# A minibinder against the copper chaperone PCu(A)C

The binder covered a surface of strands and adjoining loops on the copper chaperone PCu(A)C from Moritella. Methionines and a histidine lay along the strands, with prolines, lysines and arginines around them. All structures and outcomes described here came from computational prediction, and none was measured in an experiment.

Target sequence: MQKSIITTLIATAIFSATPSFAAEQTNMMIMDAWVRAAPPSAKVQAAFFTVMNHSNQTIVLTDVEAQGFGRSELHLSAKKDGMMTMQKQQKVTIPANTIFQFKPGSYHVMLLEPNKIAAPGELVNVSFTLLNGEKISAQMPVKRDNSKNKMDHSEMDHSDIEHN

Starting binder, 74 residues: DDELIDALQAMVILLLGADDEDSRFFKGLRKVLNKDEPLEYEDANGKVYTVTRKDLEKLIEEFPDEGFEEALFN

This is the structural model for those sequences.
């Protein structure tokens, strides 16, 4: 009649398997991202964005992919003998504590082999693989070129002056 | 040459609206159009193309874009 004392249990806090992805990637942000609109007959599109590396460590992009495109590549436009060329980059190194721009005429993502050209107002999901194996994704709106060559409404004499 | 047209279209998509340094590509295209001087251009795979006025006229027809036309004609 005696109870056996098998005791118990140390409460093992079952911590969620919530991984701490954020901890390894909180120091990198993708901002001002967009994909340039292209005619439906185009064979490519391009993505532009800004990377903010707020860390004391170098970030290295090693791969990129985009939903709806068969292939995506990191590229740099460069001058060679007075001509613009495009060069595929195996890696893009983003120095510590740096703002790094992927912009027209410089670094960019080539979106190749589209299933269908993404149209203005759509979003393209672009995912980057870092050298440390982490992945970062961004939803990038498709936009026409900027408004620099725009409308000629500007000179309208819409004066608010009621009495001259 | 469809492959050339695709390559030119890609370059326009990449460079339109870039800083003035990228204007050399568009300056080269203006010379093709206005002076009939062929332009050599190398794509990302290292393939070299020669662009003639006829190729550029075909691109303009296939890529009707107001910004592109301004870059060529203004």
């Amino acid at each position: 009649m005696q109870k056996s004392i098998i005791t118990t249990l140390i409460a093992t806090a079952i911590f969620s398997a919530t991984p701490s992805f954020a901890a390894e990637q909180t120091n990198m942000m993708i901002m001002d991202a967009w994909v340039r609109a292209a005619p439906p007959s185009a064979k490519v599109q391009a993505a532009f964005f800004t990377v903010m590396n707020h860390s004391n460590q170098t970030i290295v992009l090693t791969d990129v992919e985009a939903q709806g495109f068969g292939r995506s590549e990191l590229h740099l436009s460069a001058k060679k003998d007075g001509m613009m060329t495009m060069q595929k980059q195996q890696k893009v190194t983003i120095p510590a504590n740096t703002i790094f721009q992927f912009k027209p005429g410089s670094y960019h993502v080539m979106l190749l082999e589209p299933n269908k050209i993404a149209a203005p107002g759509e979003l393209v999901n672009v995912s980057f693989t870092l050298l440390n194996g982490e992945k970062i994704s961004a939803q990038m709106p498709v936009k026409r070129d900027n408004s620099k060559n725009k409308m000629d409404h500007s000179e309208m004499d819409h004066s608010d002056i009621e009495h001259n | 040459d469809d492959e050339l047209i695709d390559a030119l279209q890609a370059m326009v998509i990449l460079l339109l609206g870039a800083d003035d340094e990228d204007s050399r590509f568009f300056k080269g295209l203006r010379k093709v159009l206005n002076k009939d001087e062929p332009l050599e251009y190398e794509d990302a795979n290292g393939k070299v193309y020669t662009v003639t006025r006829k190729d550029l006229e075909k691109l303009i027809e296939e890529f009707p874009d107001e910004g592109f036309e301004e870059a060529l004609f203004n």

At the start, the binder's first helix supplied much of the interface. Its M11 lay against target M86, its I13 against target R36 and A38, and its L14 among target A46, M86, H108 and M110. Each step made one change to the working design, meaning the best binder so far, and was judged against it.

## The rim of the interface

Step 1, E70T, was predicted to leave binding about the same. Neither glutamate nor threonine at this position in the binder's fourth helix kept a steady contact with the target, which may be why the charge mattered little. The change was not kept.

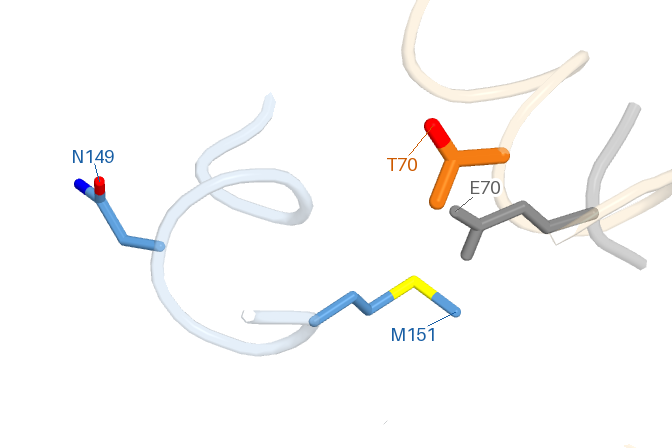
Binder change E70T near target N149 and M151, with the old side chain in gray, the new one in orange and target residues in blue. In every panel, a dashed line is a polar contact in that particular model; the text goes by what most predictions agree on, which may be fewer bonds.

In step 2, A18T was predicted to diminish binding. Binder A18, in the loop after the first helix, had rested against target P104, whereas the variant could not be placed reliably. Threonine branches close to the backbone and may have fitted this spot poorly. Alanine stayed.

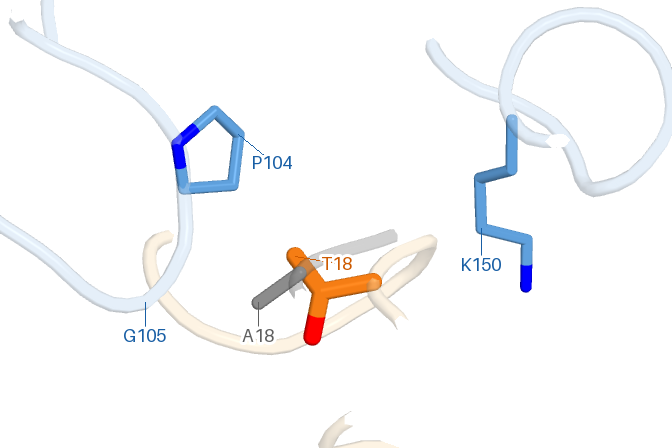
Binder change A18T beside target P104, G105 and K150.

G67T, in step 3, made no appreciable difference to predicted binding. Glycine in the binder's fourth helix had no lasting partner on the target, and threonine found none either. A small neutral side chain seemed to offer nothing here, and the working design kept glycine.

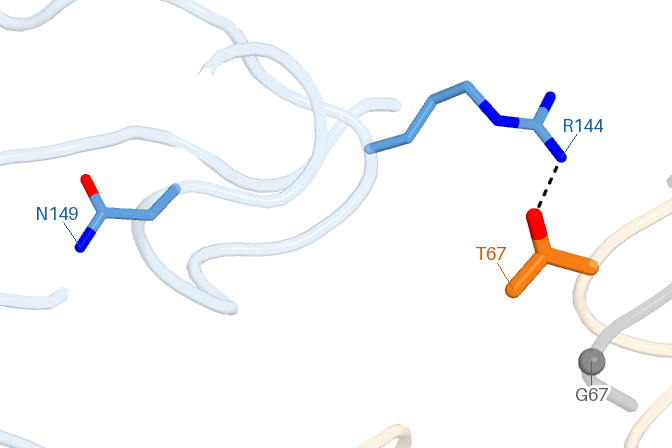
Binder change G67T with target R144 and N149.

Step 4 introduced D6W, and predicted binding stayed about level. Binder D6, in the first helix, had leaned on target K43 and formed a salt bridge with it. Tryptophan cannot make that charge pair, which suggests the bridge was dispensable, although the variant's placement was too uncertain to show whether anything replaced it. Aspartate was retained.

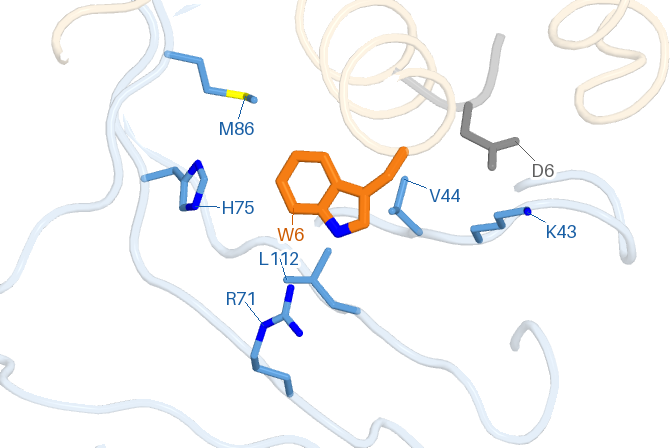
Binder change D6W among target residues including K43, V44, H75 and M86.

E42L, in step 5, was predicted to diminish binding. Binder E42, in the first strand, had lain against target T85, but the leucine variant had no dependable bound arrangement. With target K80 nearby, this site may have suited an acidic side chain better than a hydrophobic one. The change was dropped.

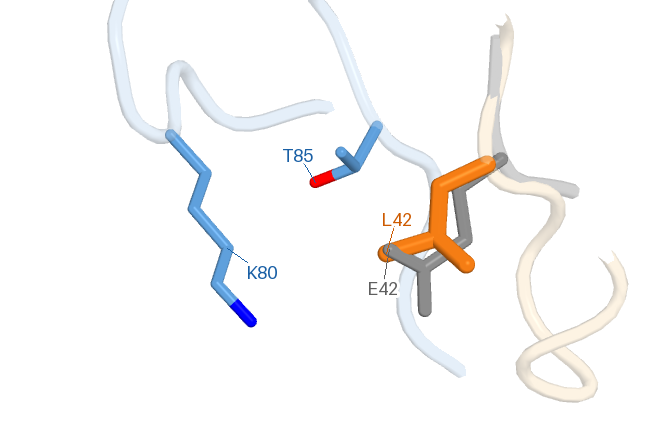
Binder change E42L, overlaid on the earlier design's pose, with target K80 and T85.

## The helix end, its loop and the first strand

In step 6, L15D diminished predicted binding. Binder L15, at the end of the first helix, had only grazed target R36, S77, M84 and G105, and the variant's position was left unresolved. Even light contact can shield a side chain from water, which probably cost a charged aspartate more than a leucine. Leucine remained.

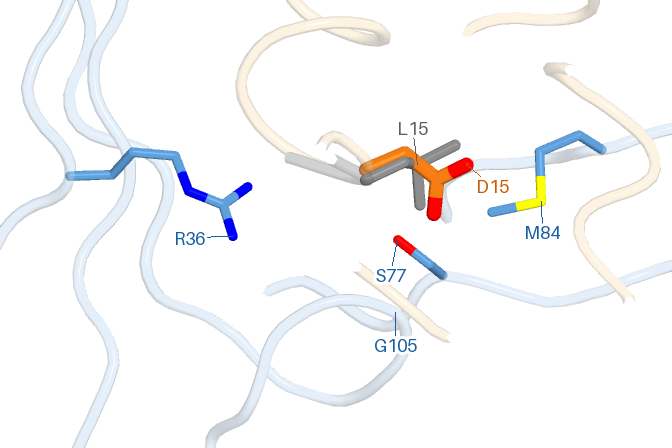
Binder change L15D amid target R36, S77, M84 and G105.

Step 7, L16A, was expected to diminish binding. The binder's loop residue L16 had made a backbone hydrogen bond to target R36, while the alanine variant gave no trustworthy placement. That bond does not itself require a leucine side chain, so the loss may have reflected poorer support for the loop's shape. The change was set aside.

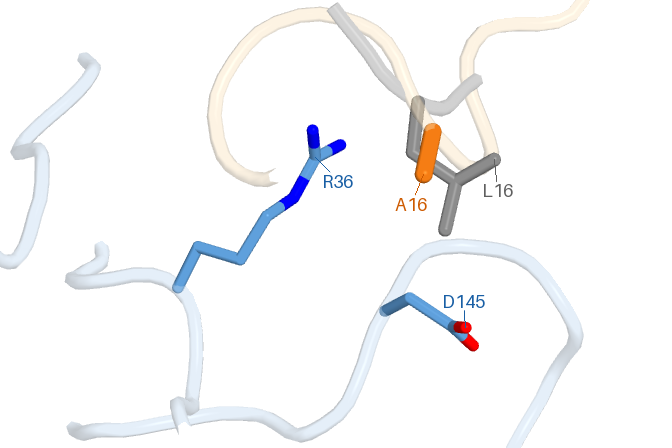
Binder change L16A near target R36 and D145.

With E42T in step 8, binding was predicted to diminish. Binder E42 had touched target T85, and no contacts could be assigned with confidence after the change. Threonine is polar and generally suits strands, so this result, together with E42L, pointed toward glutamate's charge or reach as the useful property. Glutamate stayed.

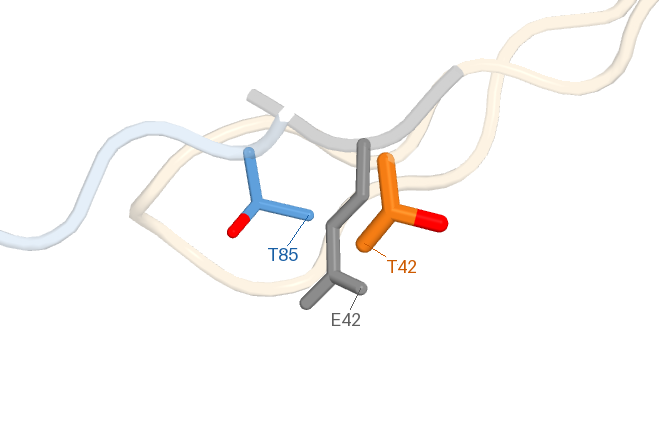
Binder change E42T, superimposed on the earlier design's pose, beside target T85.

Step 9 brought A18G, which was predicted to diminish binding. It removed the binder methyl group that had met target P104, and the modelled complex became uncertain. Since both glycine and threonine fared worse, alanine may have been the size that filled the space and steadied the loop without crowding it. It was retained.

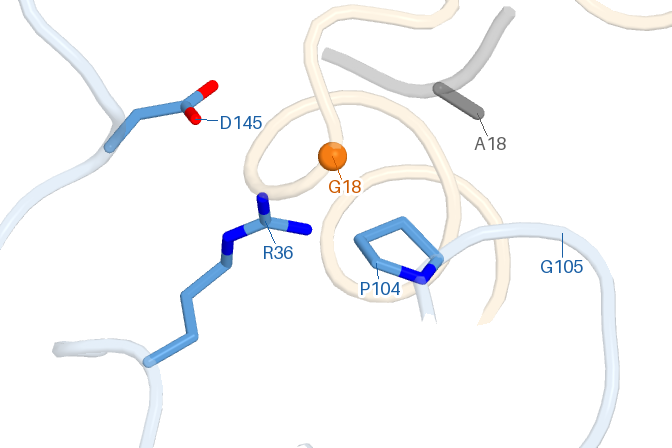
Binder change A18G, laid onto the earlier design's pose, with target R36, P104, G105 and D145.

E40W, in step 10, diminished modelled binding. Binder E40, in the first strand, had merely brushed target M83, and the tryptophan variant could not be positioned with confidence. So faint a contact did not explain the loss. The starting sequence remained the working design.

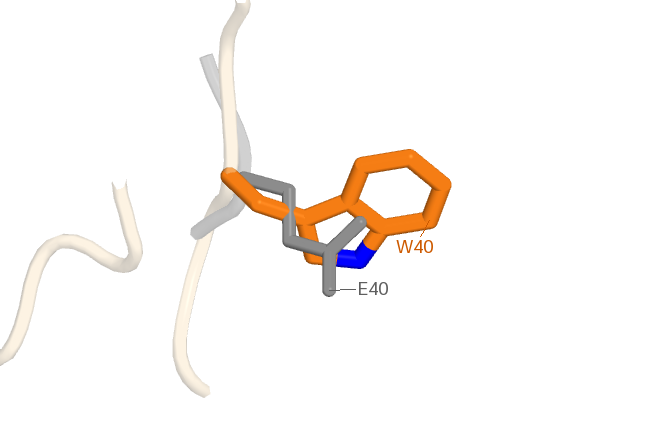
Binder change E40W, overlaid on the earlier design's pose, with no target residue close enough to be drawn.

Step 11, Y41F, was predicted to boost binding greatly. Binder Y41, in the first strand, had lightly touched target M83, M84 and M86, and phenylalanine still only skimmed M83 and M84. The new interactions appeared elsewhere: binder L14 gained a hydrogen bond between its backbone and that of target G105, and binder E42 gained a salt bridge with target K80. Removing a polar hydroxyl beside the methionines may have let the binder settle more favorably as a whole. Y41F entered the working design.

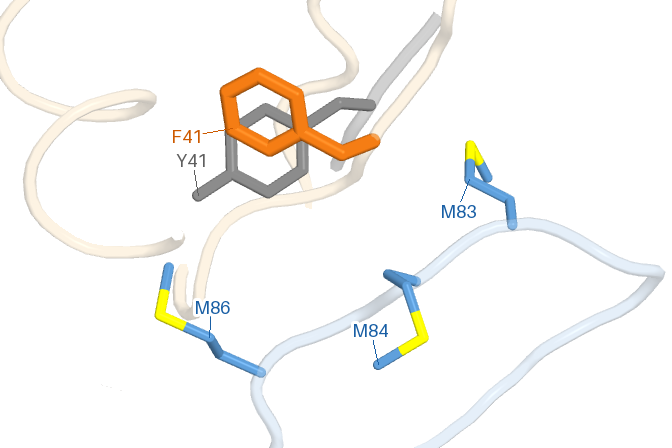
Binder change Y41F beside target M83, M84 and M86.

## Around the target's arginines

In step 12, L16W was predicted to diminish binding. The binder loop kept its backbone hydrogen bond to target R36, and tryptophan also lay against that arginine. The contacts thus did not account for the result, and they showed that an added contact need not mean a better design. Leucine was kept.

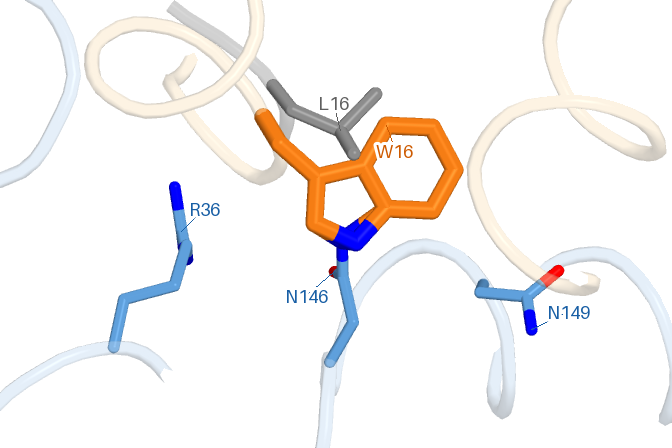
Binder change L16W with target R36, N146 and N149.

Predicted binding also diminished with L16F in step 13. The backbone hydrogen bond to target R36 disappeared, leaving phenylalanine in glancing contact with target R36 and P104. The salt bridge between binder E42 and target K80 was lost too, suggesting that the ring disturbed the fit beyond its own loop. The change was discarded.

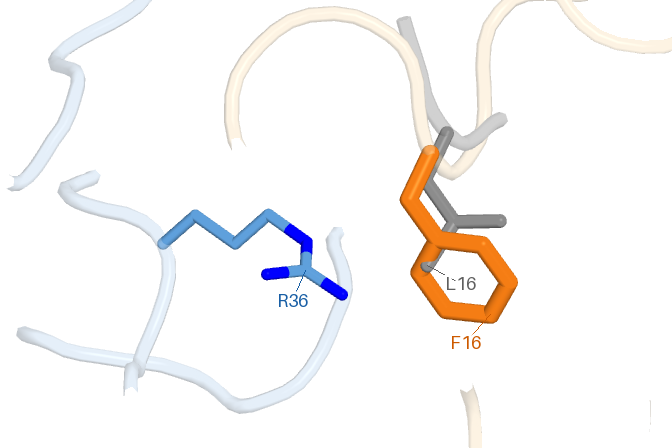
Binder change L16F next to target R36.

Step 14, E70A, left predicted binding essentially unchanged. In the working design, binder E70 just reached target N149, while alanine held no steady contact. As with threonine earlier, this fourth-helix position appeared to contribute little to the interface. Glutamate remained.

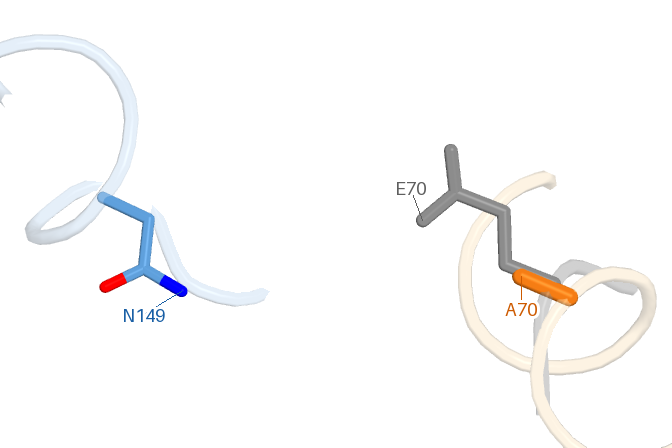
Binder change E70A near target N149.

L16Y, in step 15, was expected to diminish binding. Tyrosine preserved the backbone hydrogen bond to target R36, but binder L14 lost its backbone bond to target G105. Alanine and three aromatic residues had now each fared worse than leucine, so a medium-sized aliphatic side chain may have supported this loop best. The working design kept L16.

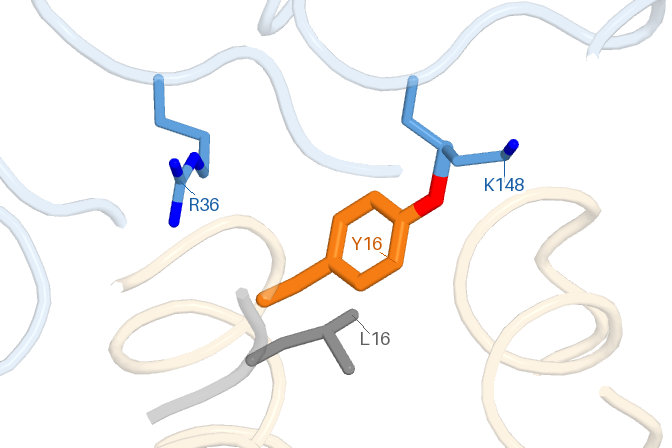
Binder change L16Y with target R36 and K148.

In step 16, G67D was predicted to boost binding by a wide margin. Where glycine had made no steady contact, aspartate in the binder's fourth helix formed a salt bridge with target R144. The neighboring binder residue E66 also came to rest against R144 and formed its own salt bridge. Threonine at position 67 had made no difference, albeit before Y41F, so the gain probably came from the negative charge more than from simply replacing a flexible glycine. G67D was carried forward with Y41F.

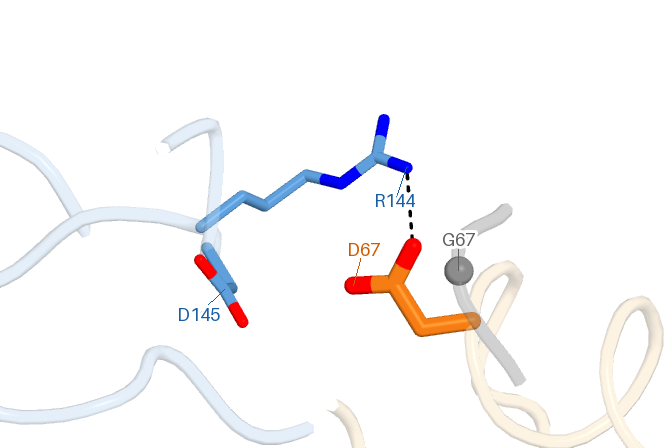
Binder change G67D beside target R144 and D145.

## The first helix against the target's strands

Step 17, L14A, gave a large boost to predicted binding. Binder L14 had pressed against target M86, H108 and M110. Alanine gave up the methionine contacts but kept both the contact with H108 and the backbone hydrogen bond to target G105. Along the same helix, binder Q9 gained packing against target K43, and binder I13 against target A46. Leucine may have propped the helix away from the surface, so that a smaller residue let its neighbors fit more closely. L14A joined the working design.

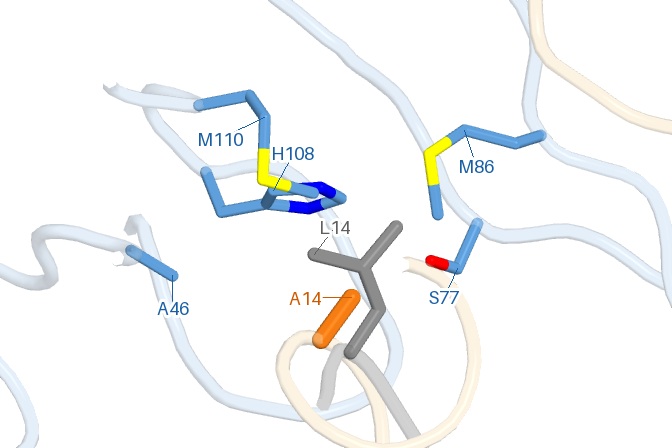
Binder change L14A among target A46, S77, M86, H108 and M110.

With L15V in step 18, binding was predicted to stay much the same. Binder L15 by then sat against target M84, whereas the shorter valine only brushed target S77, M84, P104 and G105. Binder L16 gained packing against target R36, which may have offset the looser fit. The change was not adopted.

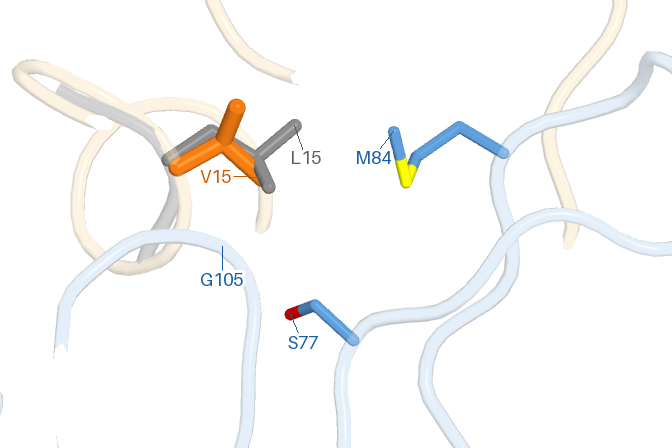
Binder change L15V with target S77, M84 and G105.

## The whole interface

The best design overall carried L14A/Y41F/G67D. It was predicted to bind far better than the start, and its interface was modelled with confidence.

Final binder: DDELIDALQAMVIALLGADDEDSRFFKGLRKVLNKDEPLEFEDANGKVYTVTRKDLEKLIEEFPDEDFEEALFN

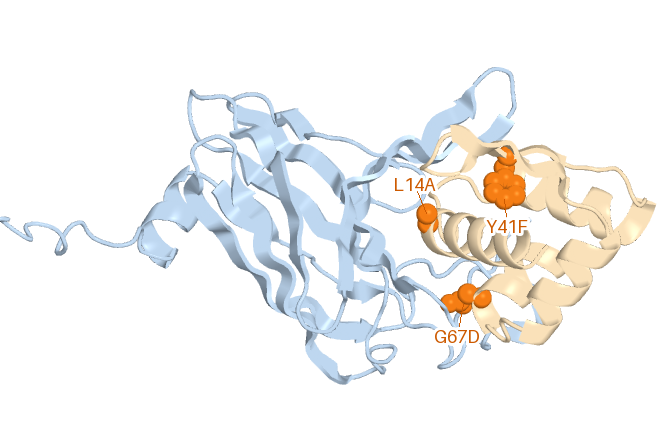
The whole final complex, with the target in pale blue, the binder in pale orange and the side chains changed by L14A/Y41F/G67D as orange spheres.

The predictions favored a binder whose first helix lay closely along the target's strands. Binder M11 covered target M84, T85 and M86, and binder I13 covered target V44, Q45 and A46, although neither position was varied. Position 14 did better with a small alanine facing target H108 than with leucine. Position 15 accepted nonpolar leucine or valine near target M84, but not aspartate. In the following loop, the preferred residues were leucine at 16, with its backbone bond to target R36, and alanine at 18, against target P104. Both smaller and larger replacements fared worse at each.

In the binder's first strand, the predictions favored phenylalanine over tyrosine at 41, beside the target's methionines, and disfavored tryptophan at 40. Glutamate at 42 paired with target K80 while its backbone bonded to target M84 and M86, and neither leucine nor threonine could stand in for it. In the fourth helix, acidic residues at 66 and 67 engaged target R144, whereas position 70 tolerated both replacements tried. Overall, the modelled target preferred snug nonpolar side chains over its methionine-rich strands, without excess bulk or polar groups, and negative charges within reach of its K80 and R144.